# Side-chain changes in a minibinder against a TMF family protein

A helical lysine marks the binding site on this TMF family protein from Sphingobacteriaceae, with a leucine beside it and a histidine one turn away. The binder is a 69-residue minibinder. All structures and binding outcomes here are computed rather than measured.

Target sequence: MSANYFKARKTLDFKPHPFSIGTIKGVPSGYEDNHFLLKIYGLKREVLGDYYQYHLEYYLSGRNRSEKEFFSHVWHIASDRIDYFKGQSPYSSKHPLYVSNIGKLNEFLDFLAPLDKWNIRPNDLLIKEKDGEIMKLRAELETLQKKLADLEKYEVSVKPMVQDEHLPTFIDLLQQMKNLTLPNGRKLLISDHESPYYKMVSKYFVYNGKDIPVNTVRNYFVQKDPKDSMKGVKIPADKKLFQIIPIKQD

Starting binder: GISNSDYQEERAASFKSMANSSEYEKSAVRENIKAFIENTQFTDPAGKKVLKELKKILKELDEEEKKKQ

Predicted complex (target, then binder):
Amino acid sequence: MSANYFKARKTLDFKPHPFSIGTIKGVPSGYEDNHFLLKIYGLKREVLGDYYQYHLEYYLSGRNRSEKEFFSHVWHIASDRIDYFKGQSPYSSKHPLYVSNIGKLNEFLDFLAPLDKWNIRPNDLLIKEKDGEIMKLRAELETLQKKLADLEKYEVSVKPMVQDEHLPTFIDLLQQMKNLTLPNGRKLLISDHESPYYKMVSKYFVYNGKDIPVNTVRNYFVQKDPKDSMKGVKIPADKKLFQIIPIKQD
Amino acid sequence: GISNSDYQEERAASFKSMANSSEYEKSAVRENIKAFIENTQFTDPAGKKVLKELKKILKELDEEEKKKQ
């Protein structure tokens, strides 16, 4: 007993579902596949999933039926029909229609491809797709490894330690460097932001044998604002131990 | 087996359904109907009735295309 894969139009249906196959008389034995494929030639790409599910749901309502069987059938009939059209004369007056129908069938096969949980499609096609994916993933990996190597270029294995009780002293020196001016009055260091300065301390220096939390350093750069939830920390006067003095030049 | 006119009637019903549904590319349906007409001999009275219906579907598709242009 052959399986009925596709849902046919019901008798006396004045408004048949647009995906149903056949006529009021039904579908003659052996023409079911042709009726299914005929609709694919006209279907919009975005409804191919609904078309597949419409007939799959019907097929699965029967006993001892699986999606694997349905997928296998629709894959093979679409593939065989593509081969049939490709075998036709390119000089036929119908050649443009055959090319269009091949295109529609390939759209359907492209829709089916990610659904193949059973590796039913030909092995050489599956291997080719996996090889392409591997090449893509290797290219992405190489890109990420290069970015990581660039970031690691400036990592150091040993960080200078700021002397105990003198983190504010070090930060005061950094504040003085930030504000240095050249003889022409322009700043030596130009930045629209404070974060490069306090991130540099946190990244490249240790204090009390530990990494310096970035928020600890940031607090010395934050201006006081009564509405601001983040409070600044003033450098105590007894921690301001050094002064950077420009060298006089003629 | 089915008769040629039964097969032709089935095909025309399918094309009519596709032509009246928003799920289908009407230009593709139109070209498939044209190809079917060109490759089918409608020799008996039932077949000639099917040909007339197919031409009506084509006319309706042409009218709908003009409204959208």

Each trial modifies the reference, meaning the best design so far, and is compared with it. Changed residues always belong to the binder.

## Trial 1: Ser14 to Asp

Predicted binding strength for the Ser14 to Asp variant is far higher than for the starting design. The serine, in the binder's first helix, only grazes the target. Aspartate forms a salt bridge with target Arg9, hydrogen-bonds to His35 and the Gly22 backbone, and rests against Lys39. A carboxylate probably suits this basic, polar patch well enough to outweigh losses elsewhere, including the salt bridge from binder Glu9 to target Lys25. Asp14 is carried forward.

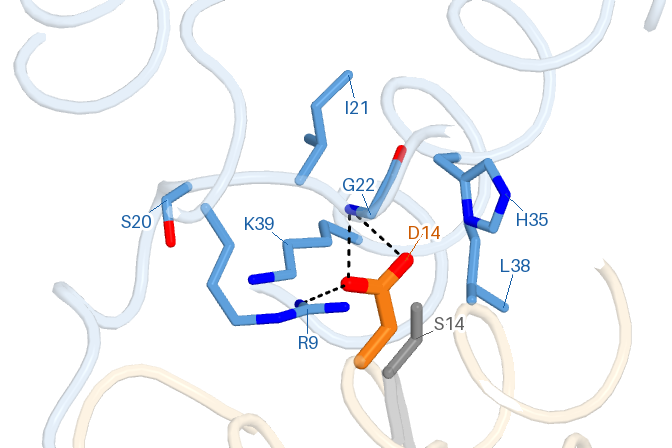
Ser14 to Asp near target Arg9, Gly22, His35 and Lys39, with the old side chain gray, the new one orange and target residues blue. Dashes in these pictures mark polar contacts in a single prediction; the text follows the consensus of the predictions, so the two can differ.

## Trial 2: Tyr24 to Asn, Glu31 to Lys, Ala35 to Val

Modelled together, Tyr24 to Asn, Glu31 to Lys and Ala35 to Val appear to impair binding severely. In the reference, loop residue Tyr24 lies against target Pro18, Lys39, Gly42 and Leu43, while the other two, in the second helix, make only glancing contact. The variant cannot be placed reliably, so loss of the ring is a plausible but unproven cause.

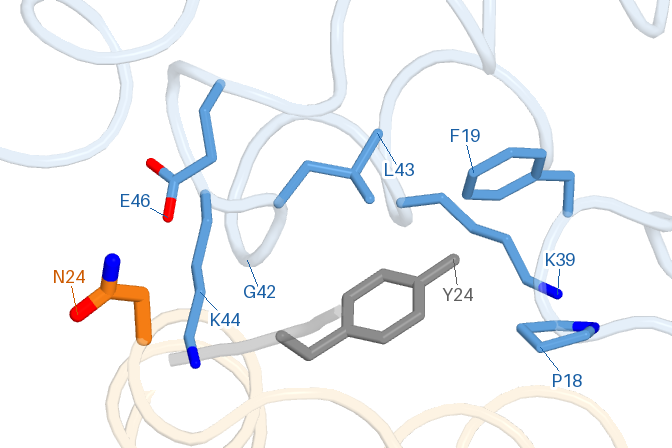
Tyr24 to Asn, overlaid on the earlier pose, near target Pro18, Lys39 and Leu43.

## Trial 3: Tyr24 to Gly

With Tyr24 to Gly, the binder is predicted to bind far worse. Glycine removes the ring's packing and the hydrogen bond to the target Pro18 backbone, and may loosen the loop. No dependable pose emerges, but this single change isolates the importance of position 24.

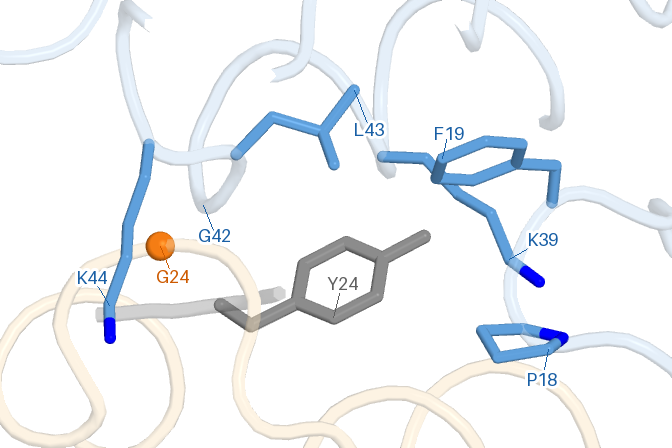
Tyr24 to Gly, overlaid on the earlier pose, near target Pro18, Gly42 and Leu43.

## Trial 4: Glu10 to Trp, Asn39 to Trp

Carrying Glu10 to Trp and Asn39 to Trp, the modelled complex appears much less stable than the reference. Trp10 meets target Thr23, Pro28 and His35 but gives up a salt bridge with Arg9. Trp39 trades a hydrogen bond to target Lys94 for added packing on Leu97 and Tyr98. Binder Asp14 also loses its bond to target Gly22. Bulk seems a poor substitute for these polar contacts.

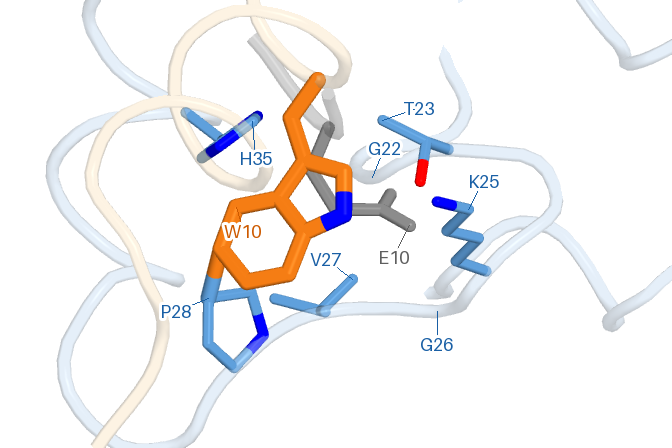
Glu10 to Trp near target Thr23, Pro28 and His35.

## Trial 5: Ala13 to Glu, Glu23 to Lys, Glu25 to Asp

Introducing Ala13 to Glu, Glu23 to Lys and Glu25 to Asp gives a steep decline in predicted binding. In the reference, binder Glu23 and Glu25 pair backbone to backbone with target Lys44 and Gly42. A lysine at 23 might repel target Lys44, but the variant's placement is too uncertain to assign a cause.

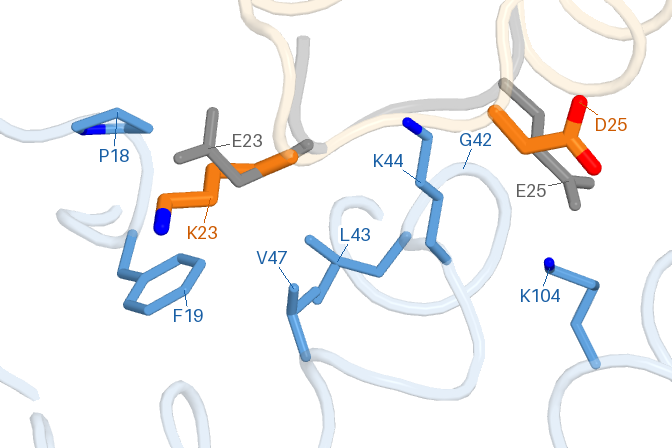
Glu23 to Lys and Glu25 to Asp near target Phe19, Gly42 and Lys44.

## Trial 6: Ala13 to Gly, Glu23 to Tyr

In a word, the prediction for Ala13 to Gly with Glu23 to Tyr is better. Tyr23 keeps the backbone bond to target Lys44 and extends the packing on Phe19 and Val47 to Pro18, a nonpolar surface that probably prefers a ring to a carboxylate. Position 13 still only brushes target Arg9, and binder Ser17 gains a hydrogen bond to target Lys39. Neither change is tested alone, and both are carried forward.

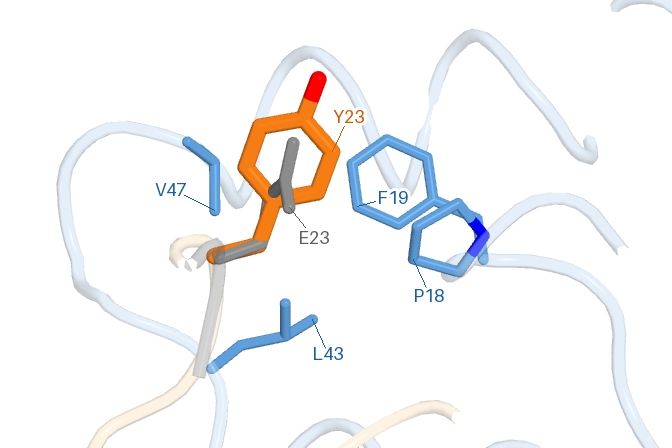
Glu23 to Tyr near target Pro18, Phe19 and Val47.

## Trial 7: Gly13 to Ala, Asp14 to Gly, Ser17 to Asp

Computed binding strength with Gly13 to Ala, Asp14 to Gly and Ser17 to Asp is far lower than for the reference. Ala13 reaches target Thr23 and Asp17 pairs with target Arg9, but Gly14 holds no lasting contact. An acid at 17 apparently cannot replace the network around position 14.

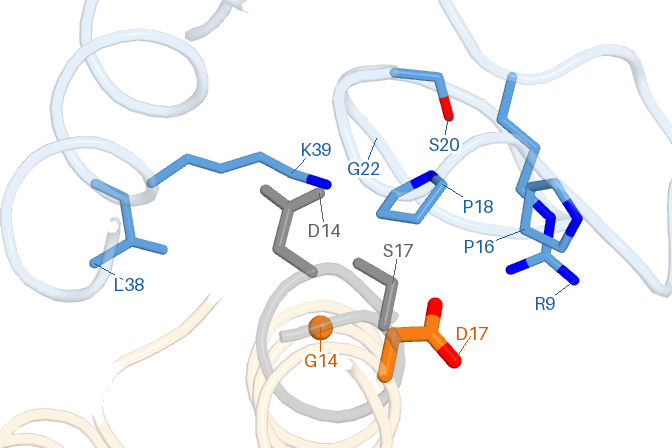
Asp14 to Gly and Ser17 to Asp near target Arg9, Gly22 and Lys39.

## Trial 8: Asp14 to Thr

Modelled alone, Asp14 to Thr appears to impair binding greatly. Threonine still touches target Leu38 but loses the polar links to Arg9, Gly22 and His35. Like the original serine, it offers a neutral hydroxyl where the site seems to need a charge.

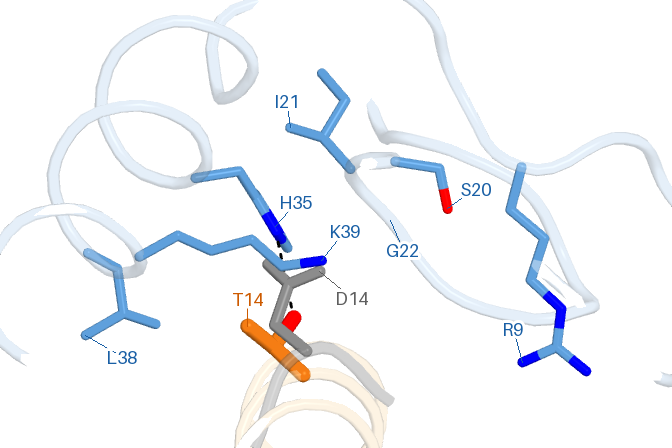
Asp14 to Thr near target Arg9, His35 and Leu38.

## Trial 9: Asn4 to Gln

With Asn4 to Gln, the binder is expected to bind about as well as before. Neither amide, early in the first helix, engages the target consistently. The reference keeps Asn4.

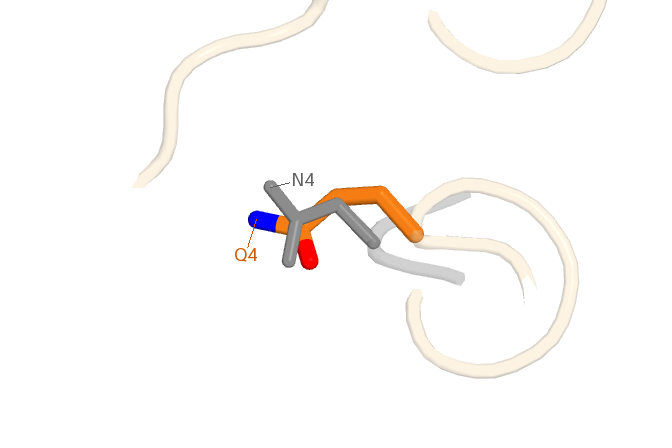
Asn4 to Gln, with no target residue close enough to draw.

## Trial 10: Asp14 to Glu, Tyr23 to Asp, Glu31 to Lys

Carrying Asp14 to Glu, Tyr23 to Asp and Glu31 to Lys, the complex is predicted to be far less stable. Glutamate may be too long for the niche Asp14 fills, and Asp23 removes the ring that covers target Pro18, Phe19 and Val47. Without a trustworthy pose or separate tests, both explanations remain tentative.

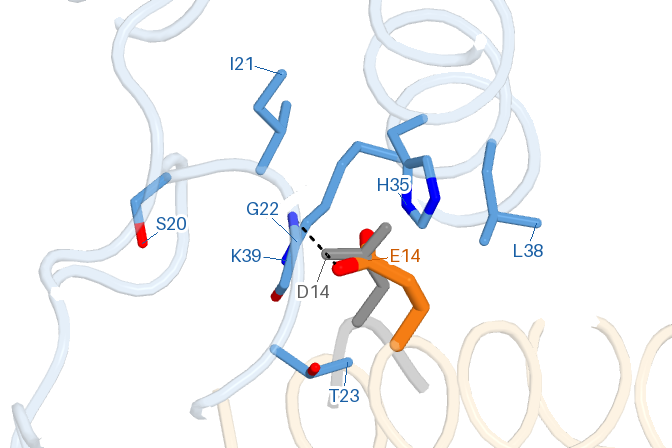
Asp14 to Glu near target Gly22, His35 and Lys39.

## Trial 11: Arg11 to Lys

Introducing Arg11 to Lys brings a decline in computed binding. Both side chains lean on target Leu38 from the first helix. Elsewhere, binder Ile2 leaves target Ile24 and Val27, and binder Glu10 loses a backbone hydrogen bond to target Arg9. The helix may shift, but the contacts at position 11 do not explain the result.

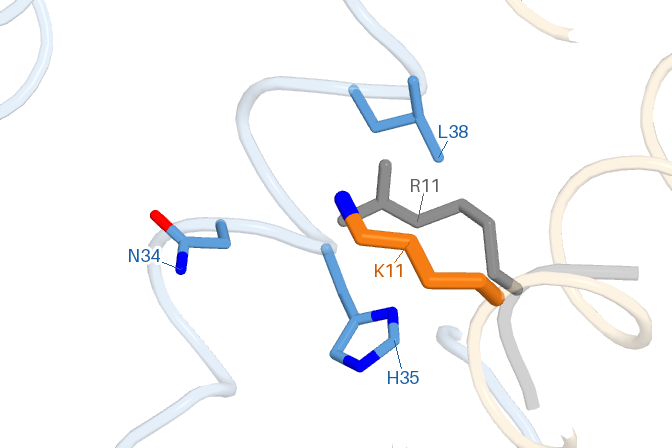
Arg11 to Lys near target Asn34, His35 and Leu38.

## Trial 12: Glu25 to Asp

The predicted effect of Glu25 to Asp is, in a word, neutral. The shorter acid loses packing on target Lys44 and a salt bridge with Lys104 but keeps the backbone bond to Gly42, suggesting that the main chain matters most here. Glu25 stays.

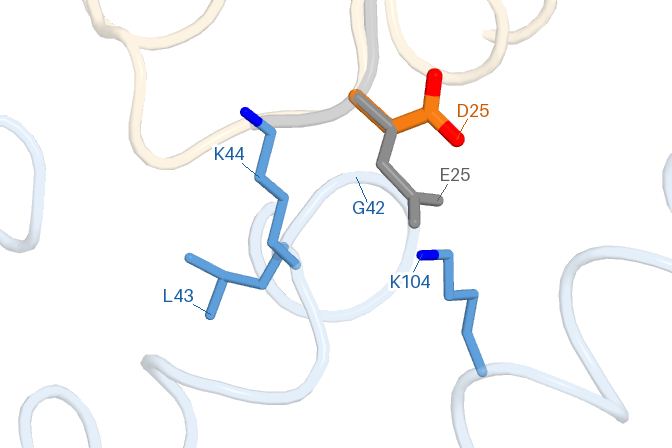
Glu25 to Asp near target Gly42, Lys44 and Lys104.

## Trial 13: Glu10 to Asp, Glu31 to Leu

Predicted binding strength with Glu10 to Asp and Glu31 to Leu is far below that of the reference. Asp10 hydrogen-bonds to target Thr23, but both it and binder Asp14 lack the earlier salt bridges to target Arg9. Leu31 settles against target Leu97. The disturbed acidic cluster is the likelier cause, although the changes are not separated.

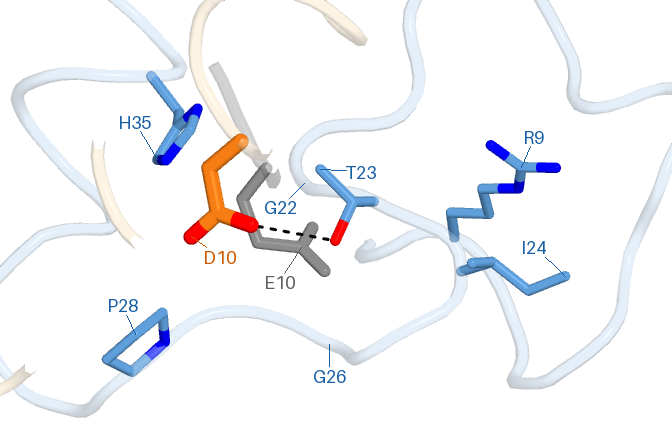
Glu10 to Asp near target Arg9, Thr23 and His35.

## Trial 14: Ser17 to Asp

Modelled alone, Ser17 to Asp appears to leave binding unaffected. A hydrogen bond to target Lys39 gives way to salt bridges with Arg9 and Lys39. The cost of desolvating another acid near binder Asp14 may cancel the gain. The change is not adopted here.

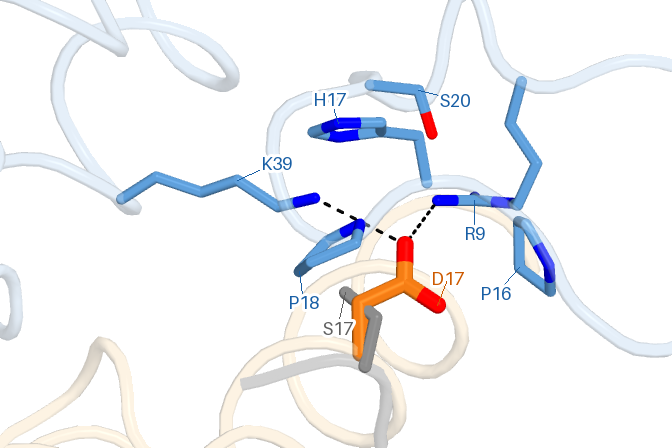
Ser17 to Asp near target Arg9, Pro18 and Lys39.

## Trial 15: Phe15 to Met, Ser17 to Leu, Asn32 to Lys

With Phe15 to Met, Ser17 to Leu and Asn32 to Lys, the binder is predicted to bind much worse. The original residues contact target Leu38, Lys39 and Tyr41, respectively, and a leucine side chain cannot reproduce serine's hydrogen bond. The variant has no reliable pose, leaving the cause unresolved.

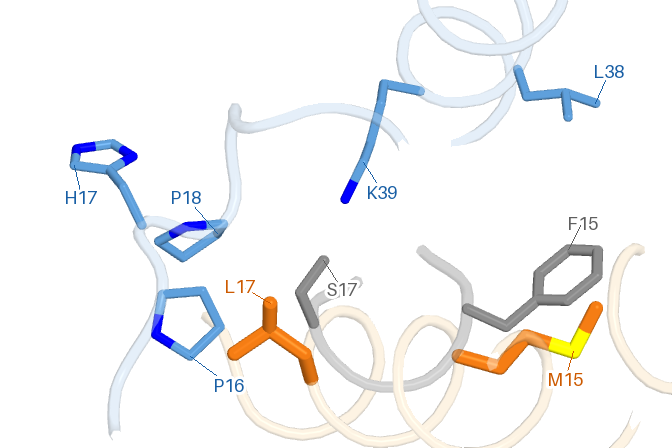
Ser17 to Leu and Phe15 to Met near target Pro18, Leu38 and Lys39.

## Trial 16: Tyr7 to Trp

Carrying Tyr7 to Trp, the modelled complex appears as stable as the reference. Tryptophan stays against target Tyr31 and adds a backbone hydrogen bond to it, but leaves Ile24. Binder Glu10 also loses its bond to the target Thr23 backbone. Gains and losses seem to balance, and Tyr7 stays.

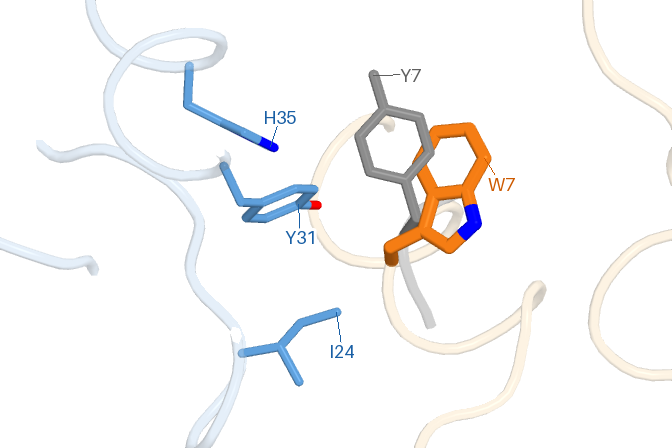
Tyr7 to Trp near target Ile24, Tyr31 and His35.

## Trial 17: Arg11 to Met, Ser17 to Asp, Tyr24 to Trp

Introducing Arg11 to Met, Ser17 to Asp and Tyr24 to Trp improves predicted binding. Met11 touches target His35 as well as Leu38, and Asp17 forms salt bridges with target Arg9 and Lys39. Trp24 spreads over target Pro18 and Phe19 in addition to Lys39, Gly42 and Leu43, and its hydrogen bond moves from the backbone of Pro18 to that of Lys39.

Because Asp17 alone is neutral, the broader packing at 11 or 24 is a likely source of the gain, although the changes may cooperate. All three are carried forward.

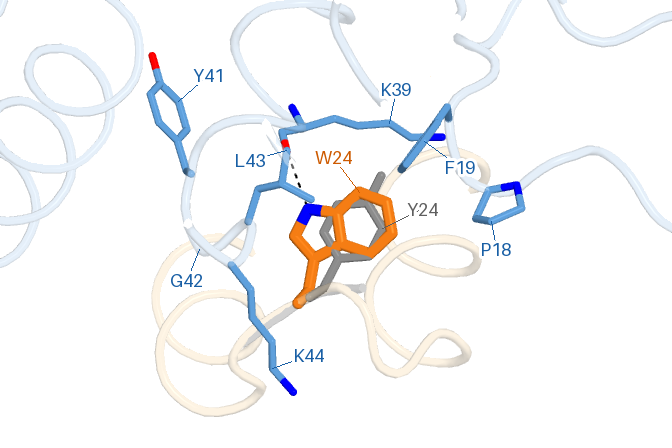
Tyr24 to Trp near target Pro18, Phe19, Lys39 and Leu43.

## Trial 18: Ile2 to Met

For Ile2 to Met, the prediction is neutral. Methionine, in the binder's N-terminal loop, keeps contact with target Ser29 and loses Tyr31, a peripheral contact that seems to matter little. Ile2 stays.

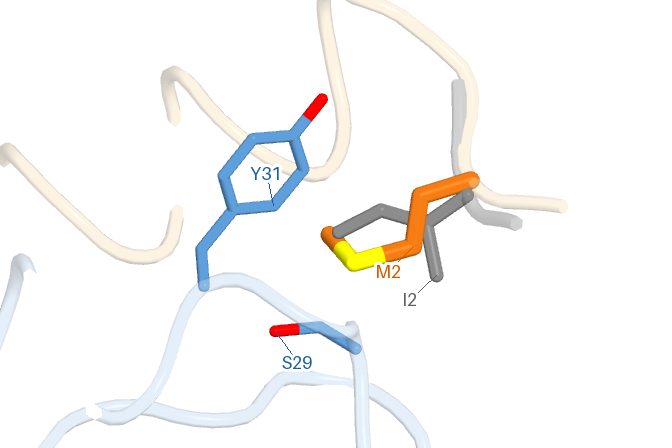
Ile2 to Met near target Ser29 and Tyr31.

## The final design and what the target favors

The best design comes from trial 17. It differs from the start by Met11, Gly13, Asp14, Asp17, Tyr23 and Trp24, and is predicted to bind far better, with a confidently modelled interface.

Final binder: GISNSDYQEEMAGDFKDMANSSYWEKSAVRENIKAFIENTQFTDPAGKKVLKELKKILKELDEEEKKKQ

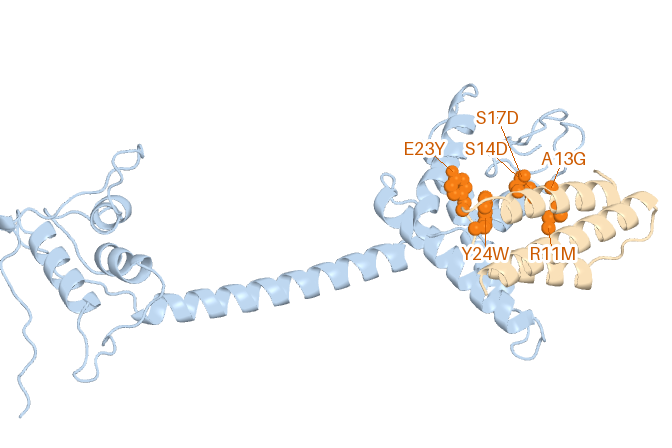
The final complex, with the target pale blue, the binder pale orange and side chains that differ from the start as orange spheres.

The predictions favor an acidic helix face against target Arg9, His35 and Lys39. Aspartate at binder position 14 has the clearest support, glutamate appears preferable at 10, and position 17 accepts serine or aspartate. Beside them, binder Met11, Phe15 and Met18 give nonpolar cover to target Leu38.

They also favor an aromatic loop over target Pro18 and Phe19, with tyrosine at binder position 23, tryptophan or tyrosine at 24, and backbone pairing with target Gly42 and Lys44. Binder positions 2, 4, 7 and 25 tolerate the conservative changes tried. The predictions argue against small neutral residues at 14, removal of the ring at 24 and lysine at 11, and, less certainly, against shortening or replacing the acid at 10.